Fitting a nanobody to an aromatic patch on a DUF6922 protein

An exposed patch of aromatic and aliphatic side chains poses a double problem. A binder has to fit the nonpolar surface closely enough to displace water, while accommodating the charged groups and backbone atoms around it. The site studied here was such a patch, formed by helices and neighboring loops of a DUF6922 domain-containing protein from Saprospirales. All structures and binding effects described below were predicted by computer, and none was measured.

The target sequence was: MTAKQQVPSIRRHLLWEYNWDDIDFSRLATVVIERVIERGNADEWQEIVNFYGIDKILAVANKSTRLDKKHKKFTPLYLQSGFIHDPQRSGHYPS

The starting binder, a nanobody of 113 residues, was: QVQLQESGGGLVQPGGSLRLSCAASGTIAEDSLLGWYRQAPGKERELVASIFLETFILYAESVEGRFTISRDNVKNTLYLQMNSLKPEDTAMYYCRDARTNSWGQGTQVTVSS

This is the structural model for those sequences.
Amino acid sequence: MTAKQQVPSIRRHLLWEYNWDDIDFSRLATVVIERVIERGNADEWQEIVNFYGIDKILAVANKSTRLDKKHKKFTPLYLQSGFIHDPQRSGHYPS
Amino acid sequence: QVQLQESGGGLVQPGGSLRLSCAASGTIAEDSLLGWYRQAPGKERELVASIFLETFILYAESVEGRFTISRDNVKNTLYLQMNSLKPEDTAMYYCRDARTNSWGQGTQVTVSS
């Protein structure tokens, strides 16, 4: 896969308190991941999987002090359900 | 093993509505992750909507606001209410229980002016 690291395509209102043009999605990973887990749509879940990888998302969810138990239970189920295409596990290129 | 069967597809005009049902042959676990997928000719199967514990409902962006997923635990049935249908919603629709990796055989939805 020719990796061209693009930022996750997520709705700006998920990060309403941040100046969008200044966001470093690598440094803000915890906040972005938590917001998509709490309020994201299916495409936004796919976007953060593509950008951060499943392992990073699981680590953030497990350590989070802001996500409730139900979100923590849901996250591994959804990520392992086959609803999400994981480019790391299906190979980088070709798809 | 749970067997799933979709129904409710058909031919509708743009702007119309359909309600898909997915009946299960056995009890679907209360904590199963259920979903609807669709596949148009020549395209990959894509997730349309998923539901977990009635509280975690996700939609593909393309259907959000138009489609509603729900389940009836007493009837052991998964539903997809599709409103404001568009030609690009034309596809074979499949239900799935991710816990058991069970799929239905599909029901065709065709939206044509």
């Amino acid at each position: 896969m020719t990796a061209k690291q693009q930022v996750p395509s997520i709705r700006r209102h998920l990060l309403w308190e941040y100046n969008w043009d200044d966001i470093d999605f690598s440094r803000l990973a915890t906040v972005v991941i938590e917001r998509v887990i709490e309020r994201g749509n299916a495409d936004e879940w796919q976007e953060i999987v593509n950008f951060y990888g499943i392992d990073k998302i699981l680590a953030v969810a497990n350590k989070s002090t802001r996500l409730d138990k139900k979100h923590k239970k849901f996250t591994p189920l959804y990520l392992q359900s086959g609803f999400i295409h994981d480019p790391q596990r299906s190979g980088h290129y070709p798809s | 093993q749970v067997q799933l069967q979709e129904s409710g597809g058909g031919l509708v005009q743009p702007g119309g509505s359909l309600r898909l049902s997915c009946a299960a042959s056995g009890t679907i676990a209360e904590d199963s992750l259920l979903g609807w997928y669709r596949q148009a000719p020549g395209k990959e199967r894509e997730l349309v909507a998923s539901i977990f514990l009635e509280t975690f409902i996700l939609y593909a962006e393309s259907v959000e606001g138009r489609f509603t997923i729900s389940r009836d635990n007493v009837k052991n049935t998964l539903y997809l209410q599709m409103n404001s249908l568009k030609p690009e919603d034309t596809a074979m629709y499949y239900c799935r229980d991710a816990r058991t990796n069970s799929w239905g055989q599909g029901t065709q939805v065709t939206v044509s002016s």

Residues are numbered sequentially along each chain, without an antibody numbering scheme. In the starting model, the binder's CDR2 loop lay against helical target residues including W45, F74, L77 and Y78, while binder side chains from the framework and all three CDRs gathered around F83 in a target loop. A script chose the substitutions, and each mutant was compared with the parent sequence, meaning the best design up to that point.

The first mutant combined D31S in CDR1 with R96Q in CDR3. D31 had no stable contact, whereas R96 hydrogen-bonded to the backbone of target S81 and rested on F83. Introduced into the parent sequence, the pair produced a predicted loss in binding. Q96 lacked the hydrogen bond and only grazed F83, and S31 made no lasting contact. Binder A98 gained contact with F83, but binder E64 lost its hydrogen bond to target N41. The shorter reach of glutamine may have mattered, although neither substitution was isolated.

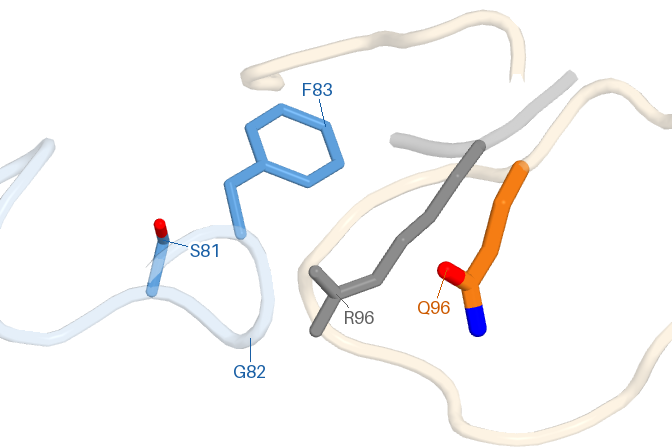
R96Q beside target S81, G82 and F83, with the old side chain in gray, the new one in orange and target residues in blue. Dashes in these pictures mark polar contacts in a single prediction; the text goes by what most predictions agree on, which may be fewer bonds.

Next came F56S with R96E. F56, in CDR2, lay against target K70, H71 and F74, and R96 bonded to target S81. Put simply, the mutant was predicted to stick less tightly. S56 only brushed K70 and F74, while E96 kept contact with F83 but lost the hydrogen bond. A new salt bridge from binder D31 to target K73 did not make up the difference. Serine cannot cover the surface that a phenyl ring does, a plausible cause, though the charge reversal could also have contributed.

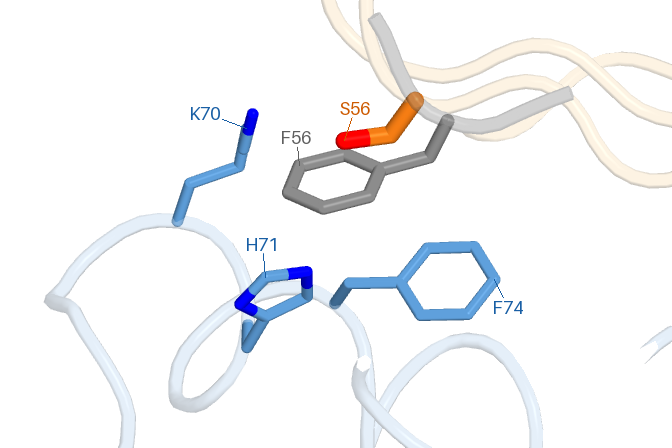
F56S with target K70, H71 and F74.

L53D replaced a CDR2 leucine that had no steady contact with the target. This mutant was predicted to bind more tightly and became the parent sequence. D53 made no steady contact either, although binder A98 now rested on target F83. Aspartate may have suited the loop's shape or its exposure to water, but the contacts did not explain the gain.

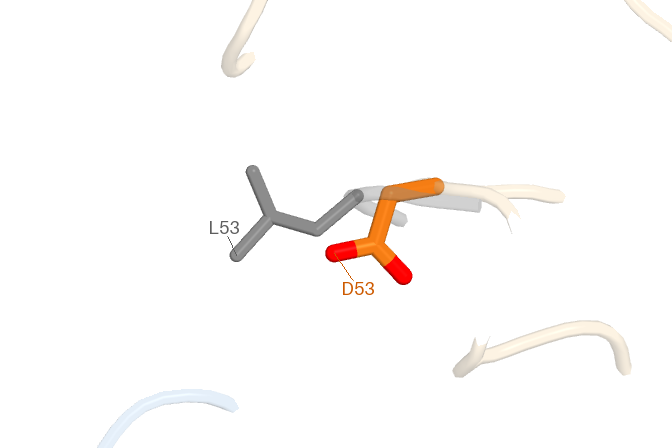
L53D, with no target residue close enough to be drawn.

A98G removed a CDR3 methyl group that sat against target S81 and F83. The modelled interaction lost strength against the parent sequence. G98 made only glancing contact with those residues. In this background, the lost packing or the extra backbone freedom of glycine probably carried a cost.

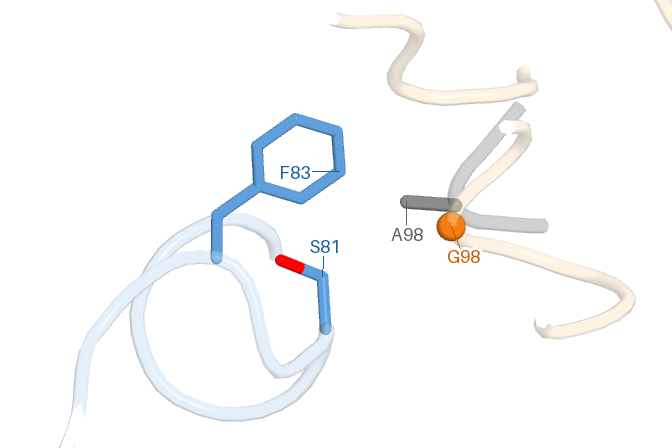
A98G with target S81 and F83.

A98G was then paired with R99L, which replaced an arginine that had no stable target contact. Together they produced a computed loss in binding. G98 again only skimmed target S81 and F83, and L99 found no partner. The glycine alone could account for this, and leucine offered no evident rescue.

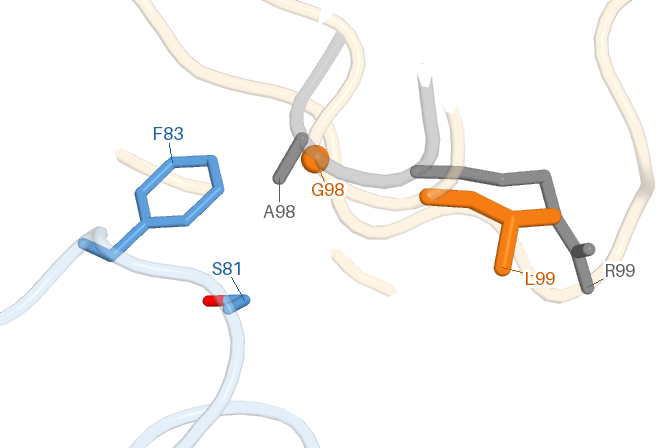
A98G and R99L with target S81 and F83.

The next mutant carried L33Y and R96I. L33, in CDR1, touched target Y78 and F83, and R96 bonded to the backbone of target S81. This binder was predicted to stick far less tightly. Y33 lay against F74 and Y78 but no longer F83, and I96 met F83 without the hydrogen bond. Binder R45, L47 and F52 also acquired contacts, suggesting that the interface had shifted. Tyrosine may have been too bulky here, although the two substitutions were not separated.

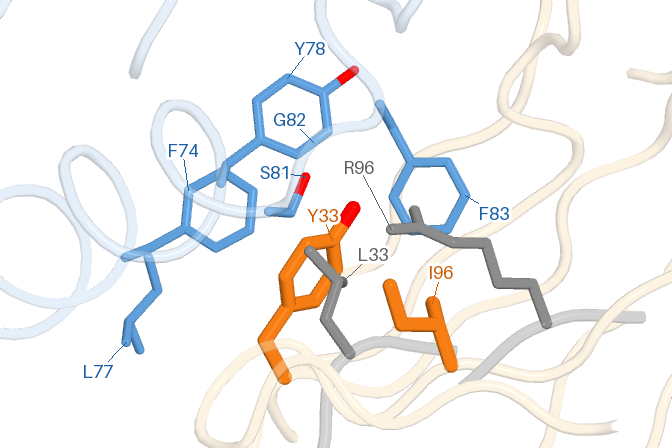
L33Y and R96I with target F74, L77, Y78, S81, G82 and F83.

R99L and T100G changed two CDR3 residues that had no steady hold on the target. The predicted binding was about the same as that of the parent sequence, which was retained. Neither new residue engaged the target. Binder D31 and F52 gained contacts with target K73, while binder R96 and A98 lost theirs with target S81. These changes may have offset each other, or may each have mattered little.

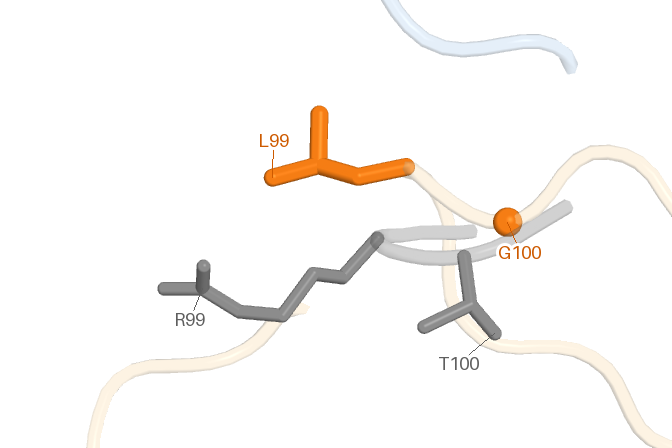
R99L and T100G, with no target residue near enough to be drawn.

L34M in CDR1 came with T55E in CDR2. L34 only grazed target F83, and T55 hydrogen-bonded to target K70. The modelled interaction gained strength, and both substitutions were carried forward. M34 remained marginal to F83, but E55 lay along K70 and formed a salt bridge with it. Pairing a carboxylate with lysine was the most visible explanation, though methionine might have helped by changing the nanobody's internal packing.

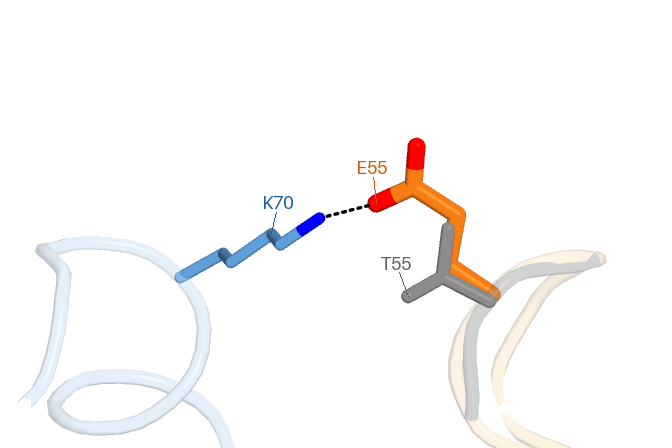
T55E with target K70.

L33I was then combined with E55Y. L33 touched target Y78 and F83, and E55 held the salt bridge to target K70. Introduced into the parent sequence, the pair produced a predicted gain in binding, and both were kept. I33 reached target F74 and L77 as well as Y78 and F83, whereas Y55 had little contact with K70. The salt bridge was therefore dispensable in this combination. Isoleucine branches closer to the backbone than leucine and may have fitted the patch better, but its share of the gain was not isolated.

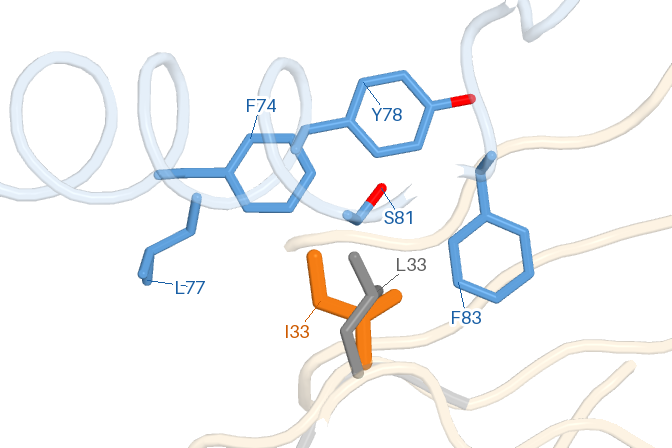
L33I with target F74, L77, Y78, S81 and F83.

S50R and F56A both fell in CDR2. S50 sat against target F83, and F56 covered target K70, H71 and F74. The mutant was predicted to stick far less tightly. No reliable bound arrangement emerged, so new contacts could not be assigned. Arginine probably crowded a space suited to serine, while alanine removed an aromatic surface, and either might have been enough.

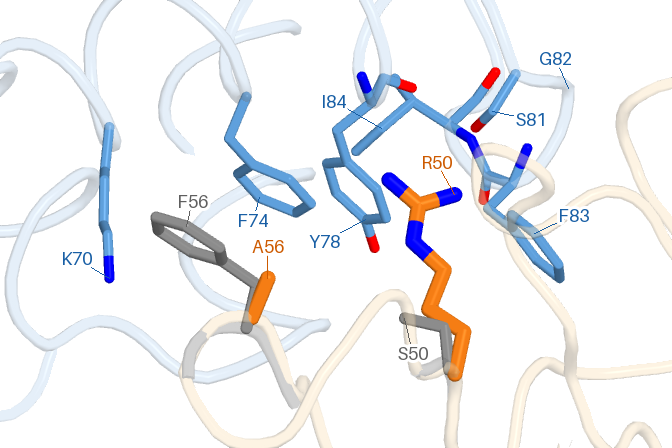
S50R and F56A, laid onto the earlier design's pose, with target K70, F74, Y78, F83 and nearby residues.

I33L with M34L restored both starting leucines. I33 spanned target F74, L77, Y78 and F83, while M34 just brushed F83. Binding was predicted to be looser than for the parent sequence. L33 lost F74 and L77, and L34 stayed marginal. This supported a preference for isoleucine over leucine at position 33, without excluding a contribution from methionine.

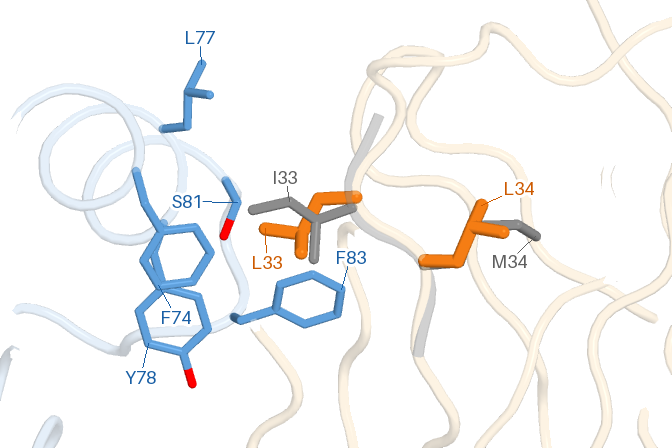
I33L and M34L with target F74, L77, Y78, S81 and F83.

F56Y and L58Y placed two tyrosines in CDR2. F56 lay on target K70, H71 and F74, and L58 on target A42, W45, F74 and Y78. The modelled interaction kept roughly the strength of the parent sequence, which stayed in place. Y56 hydrogen-bonded to target H71 and the backbone of target I37, and Y58 to target W45, with much of the packing preserved. However, binder Y59 and E61 lost their hydrogen bonds to target A42 and D43. The mutant seemed to have traded one set of polar contacts for another.

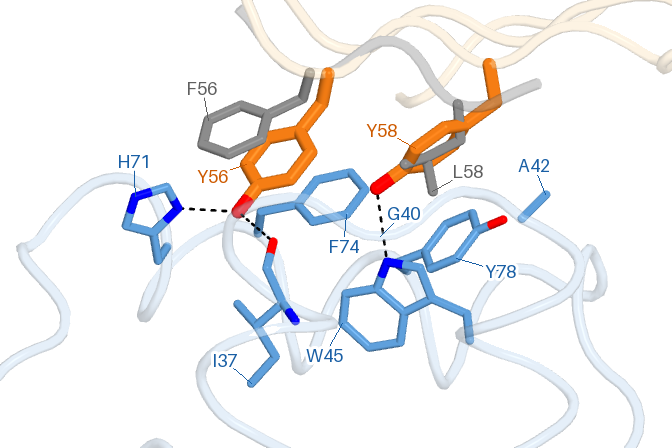
F56Y and L58Y with target I37, G40, A42, W45, H71, F74 and Y78.

R96V, on its own, replaced the arginine that bonded to target S81 and now rested on G82. It produced no appreciable change in predicted binding and was not adopted. V96 lay against target F83 without the hydrogen bond. Nonpolar contact apparently sufficed here, which suggested that the earlier losses involving position 96 owed something to the accompanying substitutions or the particular replacement.

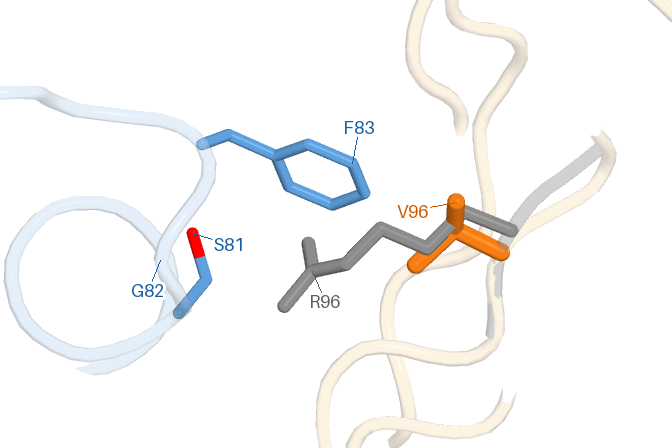
R96V with target S81, G82 and F83.

Y59H altered a CDR2 residue whose backbone hydrogen-bonded to the backbone of target A42. The mutant was expected to stick about as tightly as before, and the parent sequence stood. H59 made the same bond. Since only main-chain atoms were involved, exchanging one ring for another probably mattered little.

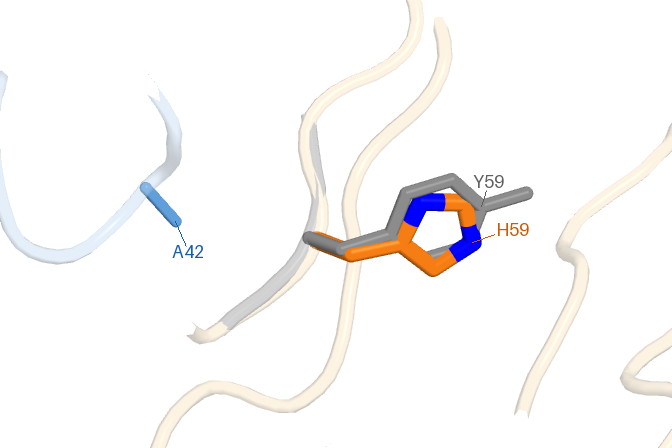
Y59H with target A42.

F56L and L58F exchanged the aromatic and aliphatic side chains that flanked target F74, with F56 also touching target K70 and H71, and L58 target A42, W45 and Y78. Binding was predicted to be far looser. The model gave no trustworthy placement of the binder. The composition was unchanged, so shape and position evidently counted for more than overall hydrophobicity. Because a ring at 58 had been tolerated in the double tyrosine mutant, losing the ring at 56 was the likelier cause, though this remained an inference.

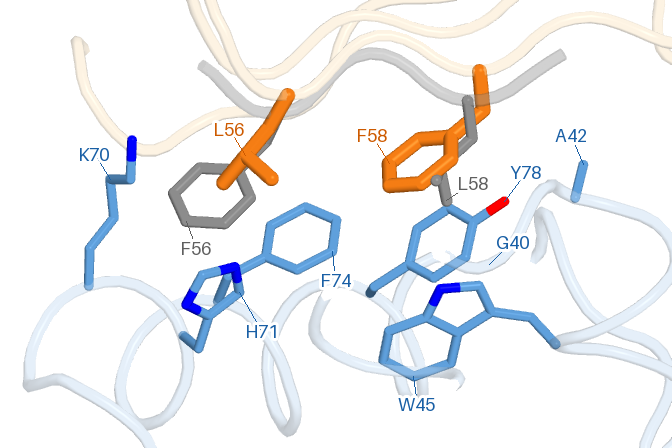
F56L and L58F with target G40, A42, W45, K70, H71, F74 and Y78.

I33V shortened the side chain that touched target F74, L77, Y78 and F83. The computed interaction held about the same strength, and isoleucine was retained. V33 gave up F74 and L77 but contacted target Y78, S81 and F83. Meanwhile binder S50 gained a hydrogen bond to Y78, and binder R96 met F83. Valine shares the β-branch of isoleucine, so that shape may have mattered more than reaching any particular residue.

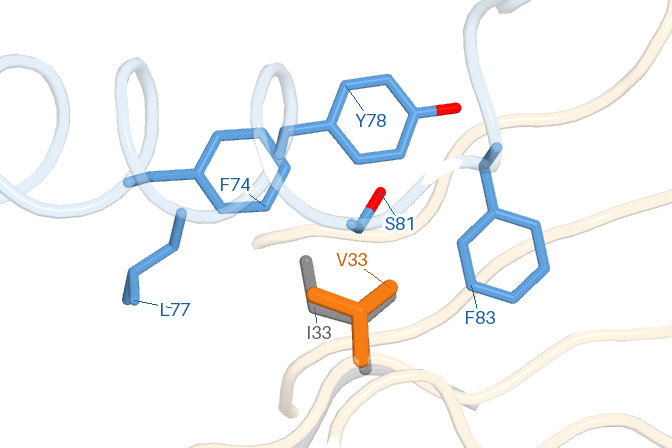
I33V with target F74, L77, Y78, S81 and F83.

A98G was tried again in the current parent sequence, where A98 still sat against target S81 and F83. This time it produced essentially no change in predicted binding, and it was not kept. G98 again had only faint contact with them, but binder R96 moved onto F83. That may have compensated, and the value of the methyl group appeared to depend on its background.

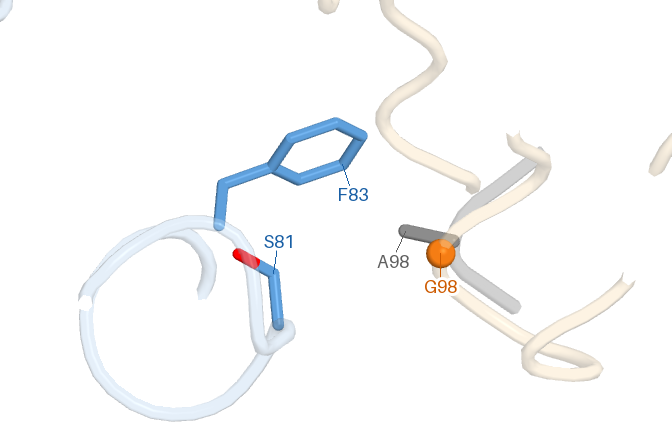
A98G with target S81 and F83.

G35R in CDR1 was combined with Y59D. G35 scarcely touched target F83, and Y59 made the backbone bond to target A42. This binder was predicted to stick far less tightly. It had no dependable pose from which to read contacts. Arginine may have found no room beside F83, and aspartate may have been unwelcome near the acidic target residue D43, but the effects could not be separated.

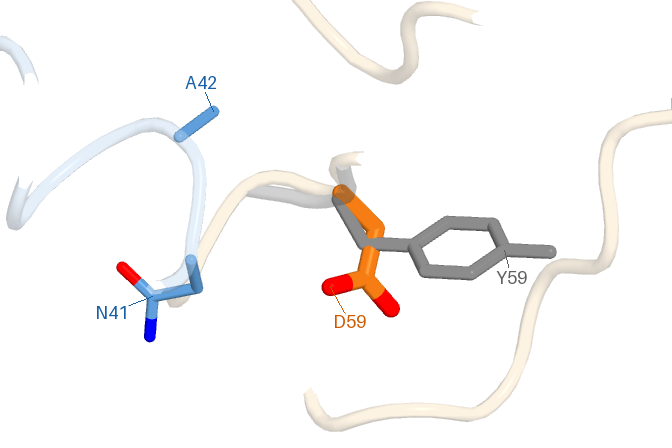
Y59D, laid onto the earlier design's pose, with target N41 and A42.

The best design overall carried L33I, L34M, L53D and T55Y, the last reached by way of glutamate. It was predicted to bind far better than the starting nanobody, with a confidently modelled interface.

Its sequence was: QVQLQESGGGLVQPGGSLRLSCAASGTIAEDSIMGWYRQAPGKERELVASIFDEYFILYAESVEGRFTISRDNVKNTLYLQMNSLKPEDTAMYYCRDARTNSWGQGTQVTVSS

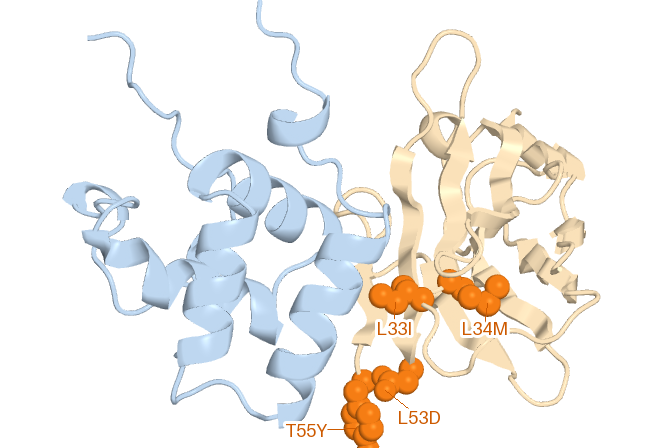
The whole final complex, with the target in pale blue, the binder in pale orange and side chains that differ from the start as orange spheres.

Taken together, the predictions favored close nonpolar packing on target F74, L77, Y78 and F83. On the binder, this meant a β-branched isoleucine or valine at 33, an aromatic ring at 56, and leucine at 58, with tyrosine tolerated at 56 and 58 together. Binder F52 covered target F74 and L77, and binder Y37 and L47 met target F83, although these three were never varied. Around F83, the predictions favored leaving binder G35 and S50 small and keeping A98, whose benefit depended on context.

Polar contacts were more negotiable. Binder position 59 held its backbone bond to target A42 with tyrosine or histidine, position 96 accepted arginine or valine, and the salt bridge to target K70 was not required. Aspartate was favored over leucine at 53 despite making no steady contact. The combinations to avoid, according to the predictions, were those that removed the ring at 56, put tyrosine at 33, or brought arginine into 35 or 50, bearing in mind that each of these was tested only alongside another substitution.